# Fitting a Helical Minibinder to a TetR-Type Protein

A binder for this site had to reconcile two kinds of chemistry: covering nonpolar side chains on the target's helices while accommodating the charged residues among them and the polar backbone of an adjoining loop. The target was an HTH TetR-type domain-containing protein from Sphingomonadaceae, and the binder had 69 residues. All structures and outcomes described here are model predictions, plausible but unverified by experiment.

Target sequence: MAYRQDDMTAPNGTGDARRDRGIATRAKVLDAALKVFQAEGFAAASMDRIAACAGISKMTIYRKFADKEALFLAAINRHCAQIYAVNEHPPAASIEEARVALTEFGWVFADAVREQHVLDLYRMLLGEMQRFPQLGADFYDVGPARSIAVIENILSRVMGGDDARLRAEAFMHLVMGDRHQRLLLEKAGKEDKAGTDAAFRAQVDLAVRMVLGL

Starting binder sequence: SAEEAMAELKRLARELDKALDEGDFDKAIEIENKMKEVYLKNEASASEEFFHIYSRGYFKLYFKRLFSL

Here is the predicted structure of the unmutated complex.
Amino acid sequence: MAYRQDDMTAPNGTGDARRDRGIATRAKVLDAALKVFQAEGFAAASMDRIAACAGISKMTIYRKFADKEALFLAAINRHCAQIYAVNEHPPAASIEEARVALTEFGWVFADAVREQHVLDLYRMLLGEMQRFPQLGADFYDVGPARSIAVIENILSRVMGGDDARLRAEAFMHLVMGDRHQRLLLEKAGKEDKAGTDAAFRAQVDLAVRMVLGL
Amino acid sequence: SAEEAMAELKRLARELDKALDEGDFDKAIEIENKMKEVYLKNEASASEEFFHIYSRGYFKLYFKRLFSL
Repeated sequence: MAYRQDDMTAPNGTGDARRDRGIATRAKVLDAALKVFQAEGFAAASMDRIAACAGISKMTIYRKFADKEALFLAAINRHCAQIYAVNEHPPAASIEEARVALTEFGWVFADAVREQHVLDLYRMLLGEMQRFPQLGADFYDVGPARSIAVIENILSRVMGGDDARLRAEAFMHLVMGDRHQRLLLEKAGKEDKAGTDAAFRAQVDLAVRMVLGL
Repeated sequence: SAEEAMAELKRLARELDKALDEGDFDKAIEIENKMKEVYLKNEASASEEFFHIYSRGYFKLYFKRLFSL
């Protein structure tokens, strides 16, 4: 009859299974996974909950991913890897270009890491790493390590190889500084928001000068 | 010409900002690819301002994607 229920569409179940496969994609599952991890924490998150959030069956998600650790790694890798190719930003041809590039990196990075959802993600990672040690290692490889490689590549034509690497590593720490640590640990400073923004930009400007010897 | 390349890069930078503000990352990636093409075609004669505009756009997309979730 024209009003057969969808659960009564067992003969038409290929349409529903097809729709699940047609809707469920790797990208959609991975986006749902990150949302669940950020909202609930890694330990409380479940594969079933992620499947529900993505709008796919439990069987479909387990067929694609062994566990939520595999999901987490795939999610952060996919999200980051499309942008993080080491060779996409051209190397600086001069110290002046290096100053510009490091400044833009630092200002945009400093703004981004102060966003609440980014602080919450980092706190989640710190809180879960002892129980799930691969989370920290995986995060480092797709975040910090790639950012260091981008900075190293920018510096590669204006200084020697070992020197470029060490300065890239140092730059990441100098950009974050004590002010980021205080935000992460919820140690509020005395500054208002405008003073905090200005302080982060001044910190980045100093980090650029220190790394380039200016 | 260098003037035409600069004007094109500035136009693409404004389009990139709009795409990022709207959260349209697929469009933002397409625009950044066009900016990269403009930059690479003119790399030998690129001014500091030309490099600056490209670098700003690159890192805006880079970190917006990294931290959008």

## 1. Positions 43 and 67

The first trial changed binder glutamate 43 to lysine and phenylalanine 67 to alanine. Glu43 only grazed target Pro90, whereas Phe67, on the binder's third helix, lay against target Phe109, Ala112, Val113 and Val118. Predicted binding deteriorated, and the model found no reliable pose. Removing the ring probably uncovered a hydrophobic patch, although the substitutions were not tested separately.

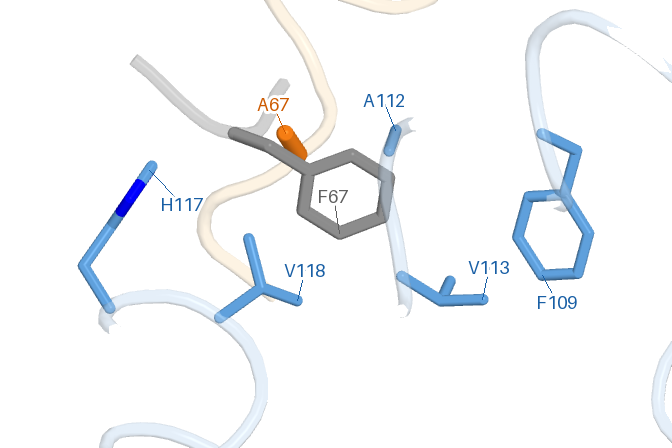
Phenylalanine 67 to alanine near target Phe109, Val113 and Val118, with the old side chain gray, the new one orange and target residues blue. Each close-up shows one of several predicted models, with close polar atoms joined by dashes; some don't hold up in repeat predictions, and the text doesn't count them.

## 2. Position 52

Binder histidine 52, which touched target Val100 and hydrogen-bonded to Glu104, was changed to arginine. Relative to the starting design, predicted affinity was greatly raised. Arg52 kept both neighbours and formed a salt bridge with Glu104, which likely outweighed repulsion from target Arg99. This variant became the best design so far.

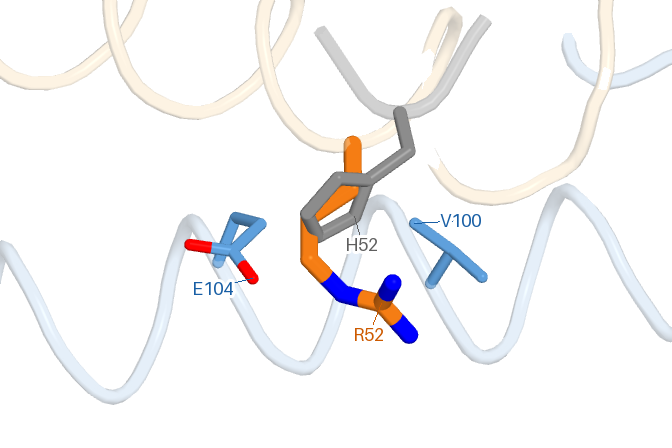
Histidine 52 to arginine, with target Val100 and Glu104.

## 3. Position 63

This trial changed binder phenylalanine 63 to isoleucine, replacing a ring that rested on target Phe105, Val108 and Phe109. The modelled binder gripped the target much worse and had no dependable placement. Isoleucine is also hydrophobic, but its shorter, branched side chain presumably could not fill this aromatic recess.

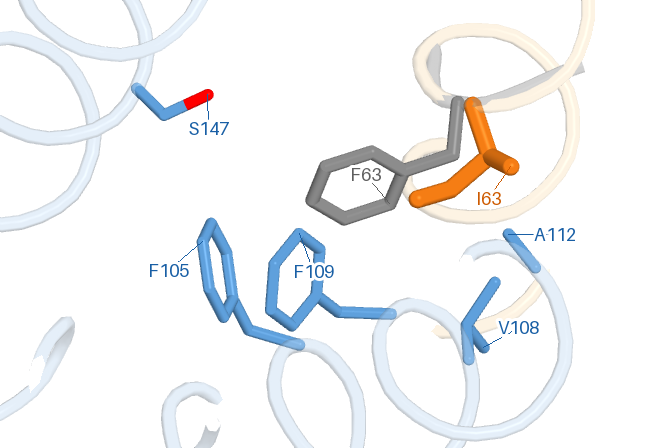
Phenylalanine 63 to isoleucine, with target Phe105, Val108 and Phe109.

## 4. Position 33

On the binder's second helix, asparagine 33 was changed to leucine, replacing a hydrogen-bond partner of target Asn87. The variant was predicted to bind about as well as the best design so far. Leu33 contacted target Val86 while binder Lys36 took up a hydrogen bond to Asn87, apparently an even exchange. Asn33 was retained.

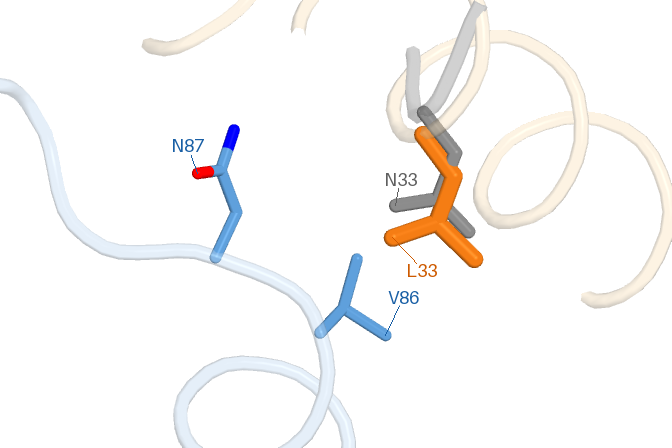
Asparagine 33 to leucine, with target Val86 and Asn87.

## 5. Position 58

Binder tyrosine 58, lying along the target loop at Asn87, Glu88 and His89, was changed to leucine. The substitution was predicted to leave a far poorer binder, whose position was uncertain. Leucine offers neither a flat ring nor a hydroxyl, and this polar loop may have needed both.

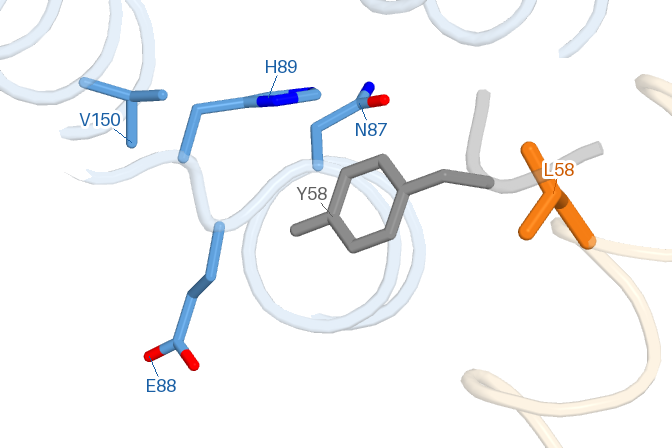
Tyrosine 58 to leucine, with target Asn87, Glu88 and His89.

## 6. Positions 48, 51 and 69

Binder glutamate 48 and phenylalanine 51 were each changed to leucine, and leucine 69 to isoleucine. Glu48 had paired with target Arg99, Phe51 had touched His89, Glu97, Val100 and Ala101, and Leu69 had met Leu34, Gln38, Ile76 and Leu121. Predicted affinity went down sharply, with no credible complex. The missing salt bridge or altered packing at either end of the helix could have been responsible.

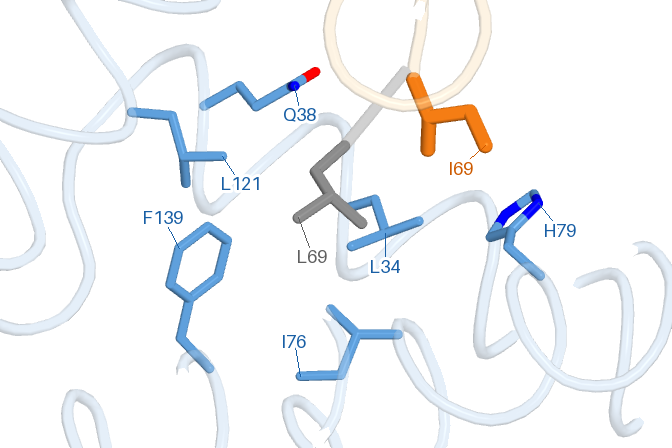
Leucine 69 to isoleucine, with target Leu34, Gln38, Ile76 and Leu121.

## 7. Positions 51 and 65

Binder phenylalanine 51 and arginine 65 were both changed to lysine. Phe51 lay beside target Glu97 and Val100, while Arg65 hydrogen-bonded to His79 and Gln82, close to the like-charged Arg78. Computed binding improved, and both substitutions were carried forward.

Lys51 formed a salt bridge with target Glu97, and Lys65 rested on Gln82 and Ile83 without crowding Arg78. The binder's second helix also gained contacts, through Ile29 with target Ala85 and through Lys36 and Leu40 with Pro90. Better charge matching was a plausible cause, but neither lysine could be credited alone.

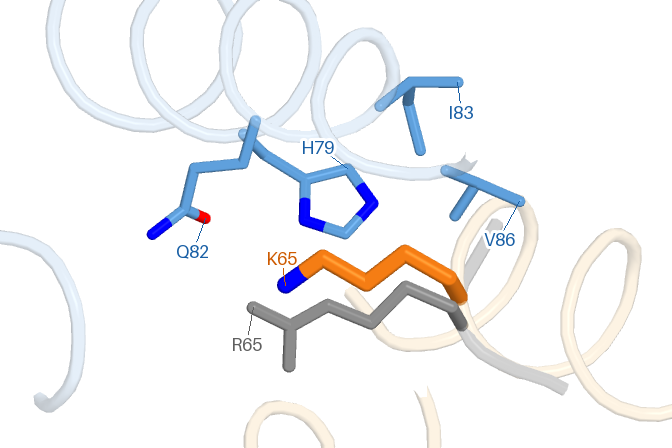
Arginine 65 to lysine, with target His79, Gln82 and Ile83.

## 8. Positions 62 and 63

Binder tyrosine 62 was changed to phenylalanine and phenylalanine 63 to methionine. Tyr62 had hydrogen-bonded to target Ser147 and touched Val150; Phe63 had met Phe105, Val108 and Phe109. Predicted affinity was greatly lowered, and the pose became unreliable. A hydroxyl and a neighbouring ring were removed together, so either loss might have mattered.

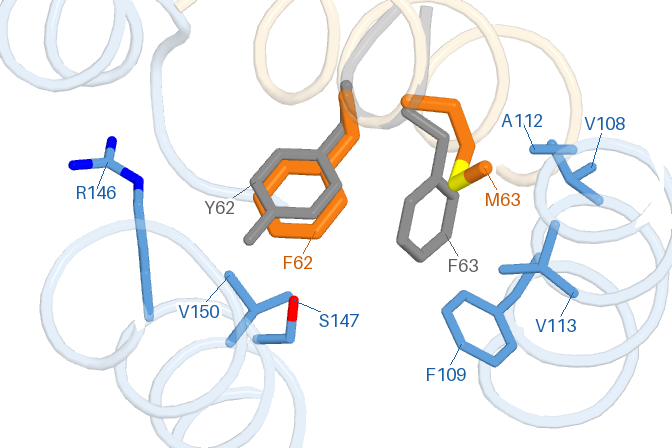
Tyrosine 62 to phenylalanine and phenylalanine 63 to methionine, with target Val108, Phe109, Ser147 and Val150.

## 9. Positions 33, 54 and 59

This trial changed binder asparagine 33 to glutamine, tyrosine 54 to asparagine and phenylalanine 59 to valine. Asn33 had bonded to target Asn87, Tyr54 had covered His89 and Pro90, and Phe59 had reached His89, Glu104, Phe105, Val108 and Val150. The modelled grip was much weaker, with no settled orientation. Losing both rings probably removed considerable packing, though this trial could not apportion the effect.

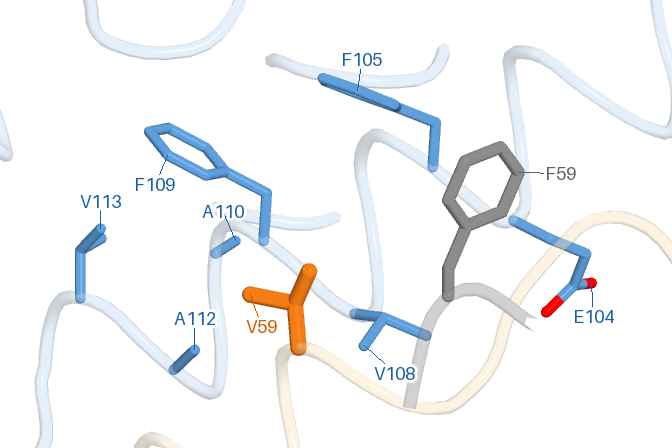
Phenylalanine 59 to valine, with target Glu104, Phe105 and Val108.

## 10. Position 36

Binder lysine 36 was changed to glutamine. The lysine had hydrogen-bonded to the backbone of target Glu88 and leaned on Pro90. The variant was predicted to bind far worse and could not be placed reliably. Glutamine can donate hydrogen bonds, so the loss suggested a need for greater reach or positive charge.

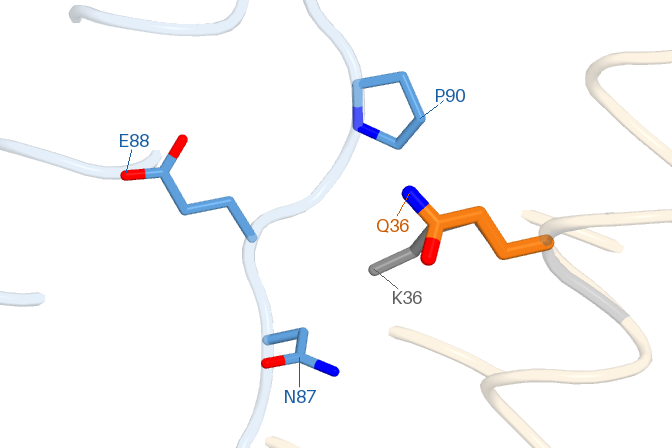
Lysine 36 to glutamine, with target Asn87, Glu88 and Pro90.

## 11. Positions 36, 40 and 48

Binder lysine 36 was changed to glycine, leucine 40 to phenylalanine and glutamate 48 to leucine. The first two had touched target Pro90, with Lys36 also bonding to Glu88, while Glu48 paired with Arg99 near Glu96. The prediction was a much poorer binder without a convincing pose. Losing Lys36 might have sufficed, given the previous trial, leaving the other substitutions unresolved.

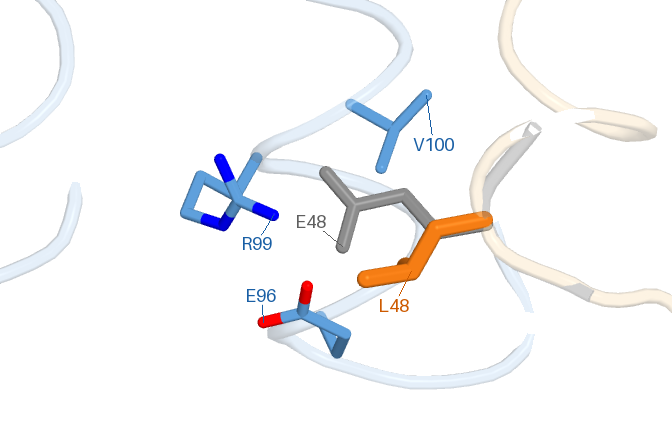
Glutamate 48 to leucine, with target Glu96, Arg99 and Val100.

## 12. Position 59

Binder phenylalanine 59 to valine was next tested alone, replacing the ring among target His89, Glu104, Phe105, Val108 and Val150. Predicted affinity fell steeply, and no trustworthy pose emerged. Valine was probably too small to span these residues. This substitution alone could therefore have accounted for the ninth trial's result.

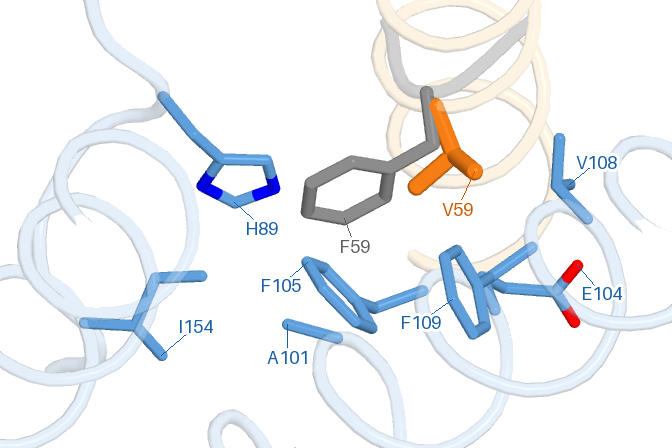
Phenylalanine 59 to valine, with target His89, Phe105 and Val108.

## 13. Positions 36 and 58

Binder lysine 36 was changed to arginine and tyrosine 58 to phenylalanine. Both had hydrogen-bonded to the target loop's backbone, Lys36 at Glu88 and Tyr58 at Asn87 and His89. Computed binding deteriorated severely, leaving the placement in doubt. Phenylalanine lacks the hydroxyl needed for those bonds, but this trial alone could not exclude an effect of the arginine.

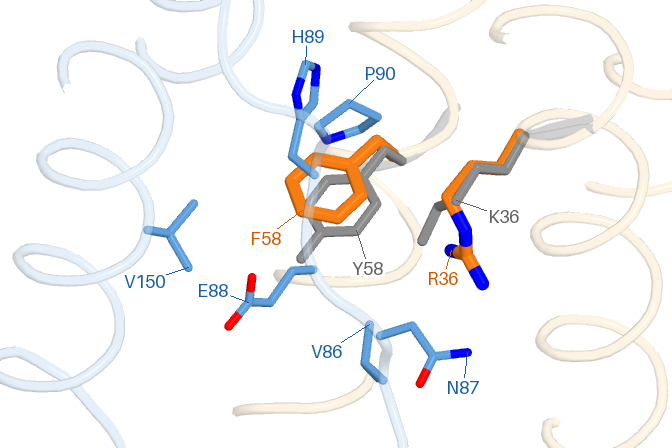
Tyrosine 58 to phenylalanine and lysine 36 to arginine, with target Asn87, Glu88, His89 and Pro90.

## 14. Position 36

Binder lysine 36 to arginine was then made alone, at the contact with target Glu88 and Pro90. Predicted affinity was neither appreciably raised nor lowered, and Lys36 stayed. Arg36 reproduced both interactions, consistent with a preference for a long, positive side chain. By inference, the preceding loss arose mainly from removing the Tyr58 hydroxyl.

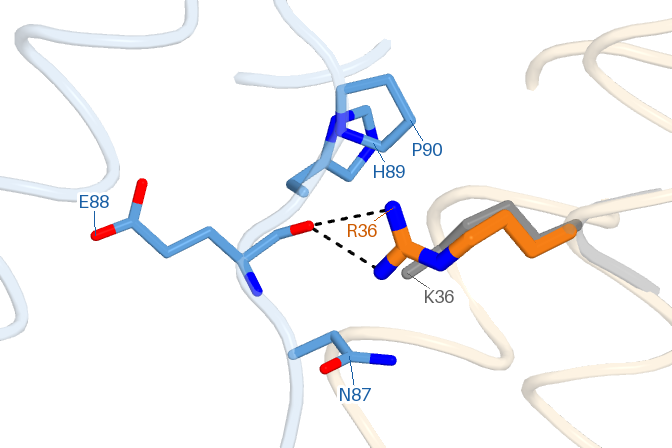
Lysine 36 to arginine, with target Glu88 and Pro90.

## 15. Position 60

Binder lysine 60, which lay against target Val108, was changed to aspartate. The modelled binder gripped far less well and lacked a reliable pose. Aspartate has no long aliphatic stem to cover valine, and it may also have disturbed the binder's helix. The lost contact alone did not readily explain so large an effect.

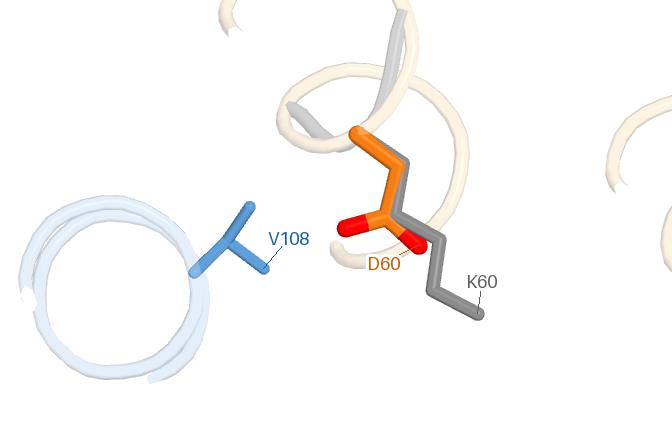
Lysine 60 to aspartate, with target Val108.

## 16. Position 62

Binder tyrosine 62 was changed to methionine. The tyrosine had touched target Val150 and hydrogen-bonded to both the side chain and backbone of Ser147. The variant was predicted to bind worse. Met62 still touched both residues, but the hydrogen bonds disappeared, as did the contact between binder Ile29 and target Ala85. Nonpolar packing apparently replaced only part of tyrosine's contribution.

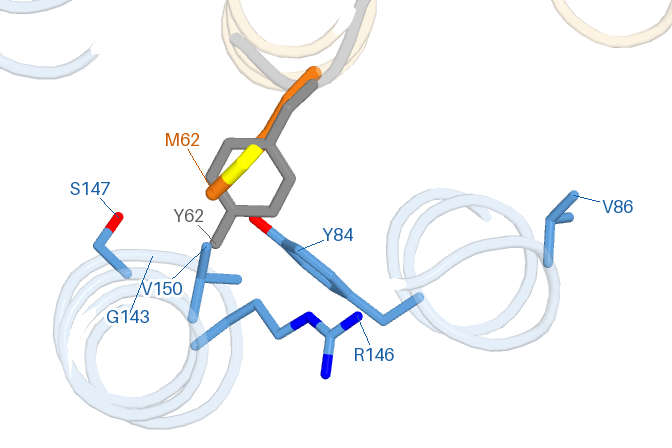
Tyrosine 62 to methionine, with target Ser147 and Val150.

## 17. Positions 32, 43 and 55

This trial changed binder glutamate 32 to glutamine, glutamate 43 to arginine and serine 55 to asparagine. Glu32 had no lasting target contact, Glu43 sat in a binder loop against the like-charged target Glu97, and Ser55 bonded to His89 and touched Glu104. The prediction was a better binder, and all three substitutions were kept.

Arg43 bonded to the backbone of target Pro91 and formed a salt bridge with Glu97, which binder Lys51 relinquished, although it also approached target Arg157. Asn55 preserved the His89 bond and added contact with Ala101, while Gln32 merely brushed Asn87. Turning repulsion into attraction at Glu97 was a likely contributor, but was not isolated.

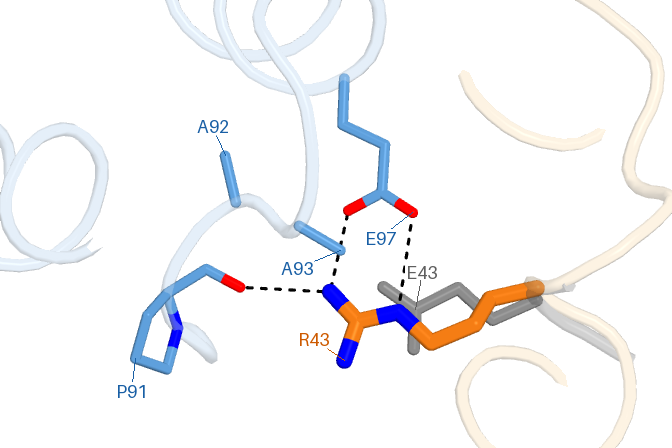
Glutamate 43 to arginine, with target Pro91 and Glu97.

## 18. Position 55

Binder asparagine 55, bonded to target His89 and touching Ala101 and Glu104, was changed to aspartate. Predicted affinity dropped markedly. Asp55 held no lasting target contact, and binder Asn33 lost its bond to target Asn87. Unlike serine or asparagine, aspartate cannot ordinarily donate a side-chain hydrogen bond, and Glu104 probably repelled its charge.

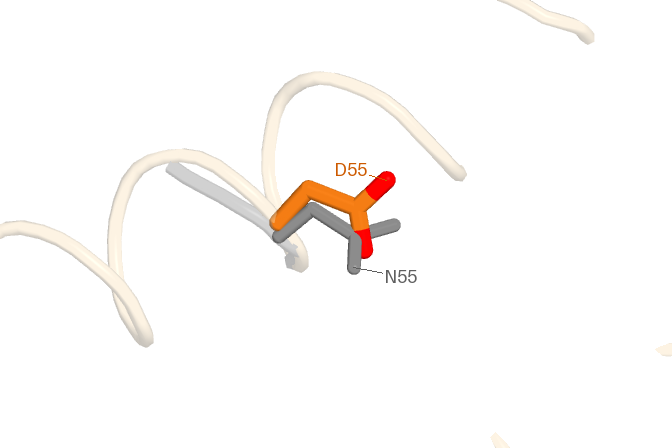
Asparagine 55 to aspartate on the binder.

## What the predictions favored

The best design overall came from trial 17, with a confidently modelled interface and predicted binding far better than the starting design's. It carried Gln32, Arg43, Lys51, Arg52, Asn55 and Lys65.

Final binder sequence: SAEEAMAELKRLARELDKALDEGDFDKAIEIQNKMKEVYLKNRASASEEFKRIYNRGYFKLYFKKLFSL

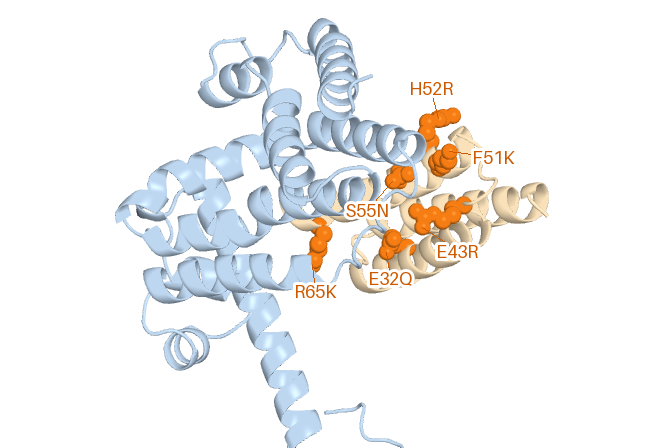
The final complex, with the target pale blue, the binder pale orange and side chains differing from the start as orange spheres.

The predictions favored aromatic rings at binder positions 59 and 63, and probably 67, over the target's hydrophobic surface from Phe105 to Val118. They favored tyrosine at 58 and 62, whose hydroxyls could engage the target's loop backbone and Ser147, respectively.

Around this core, the preferred binder had lysine or arginine at 36 for the target's Glu88 backbone, arginine at 52 facing Glu104, and a neutral hydrogen-bond donor at 55 for His89. Positive residues at 43 and 51 near target Glu97 had support only in combination with other substitutions, whereas position 33 tolerated either asparagine or leucine. The changes to avoid were shrinking the core rings, removing those tyrosine hydroxyls, placing a shorter, neutral residue at 36, and introducing aspartate at 55 or 60.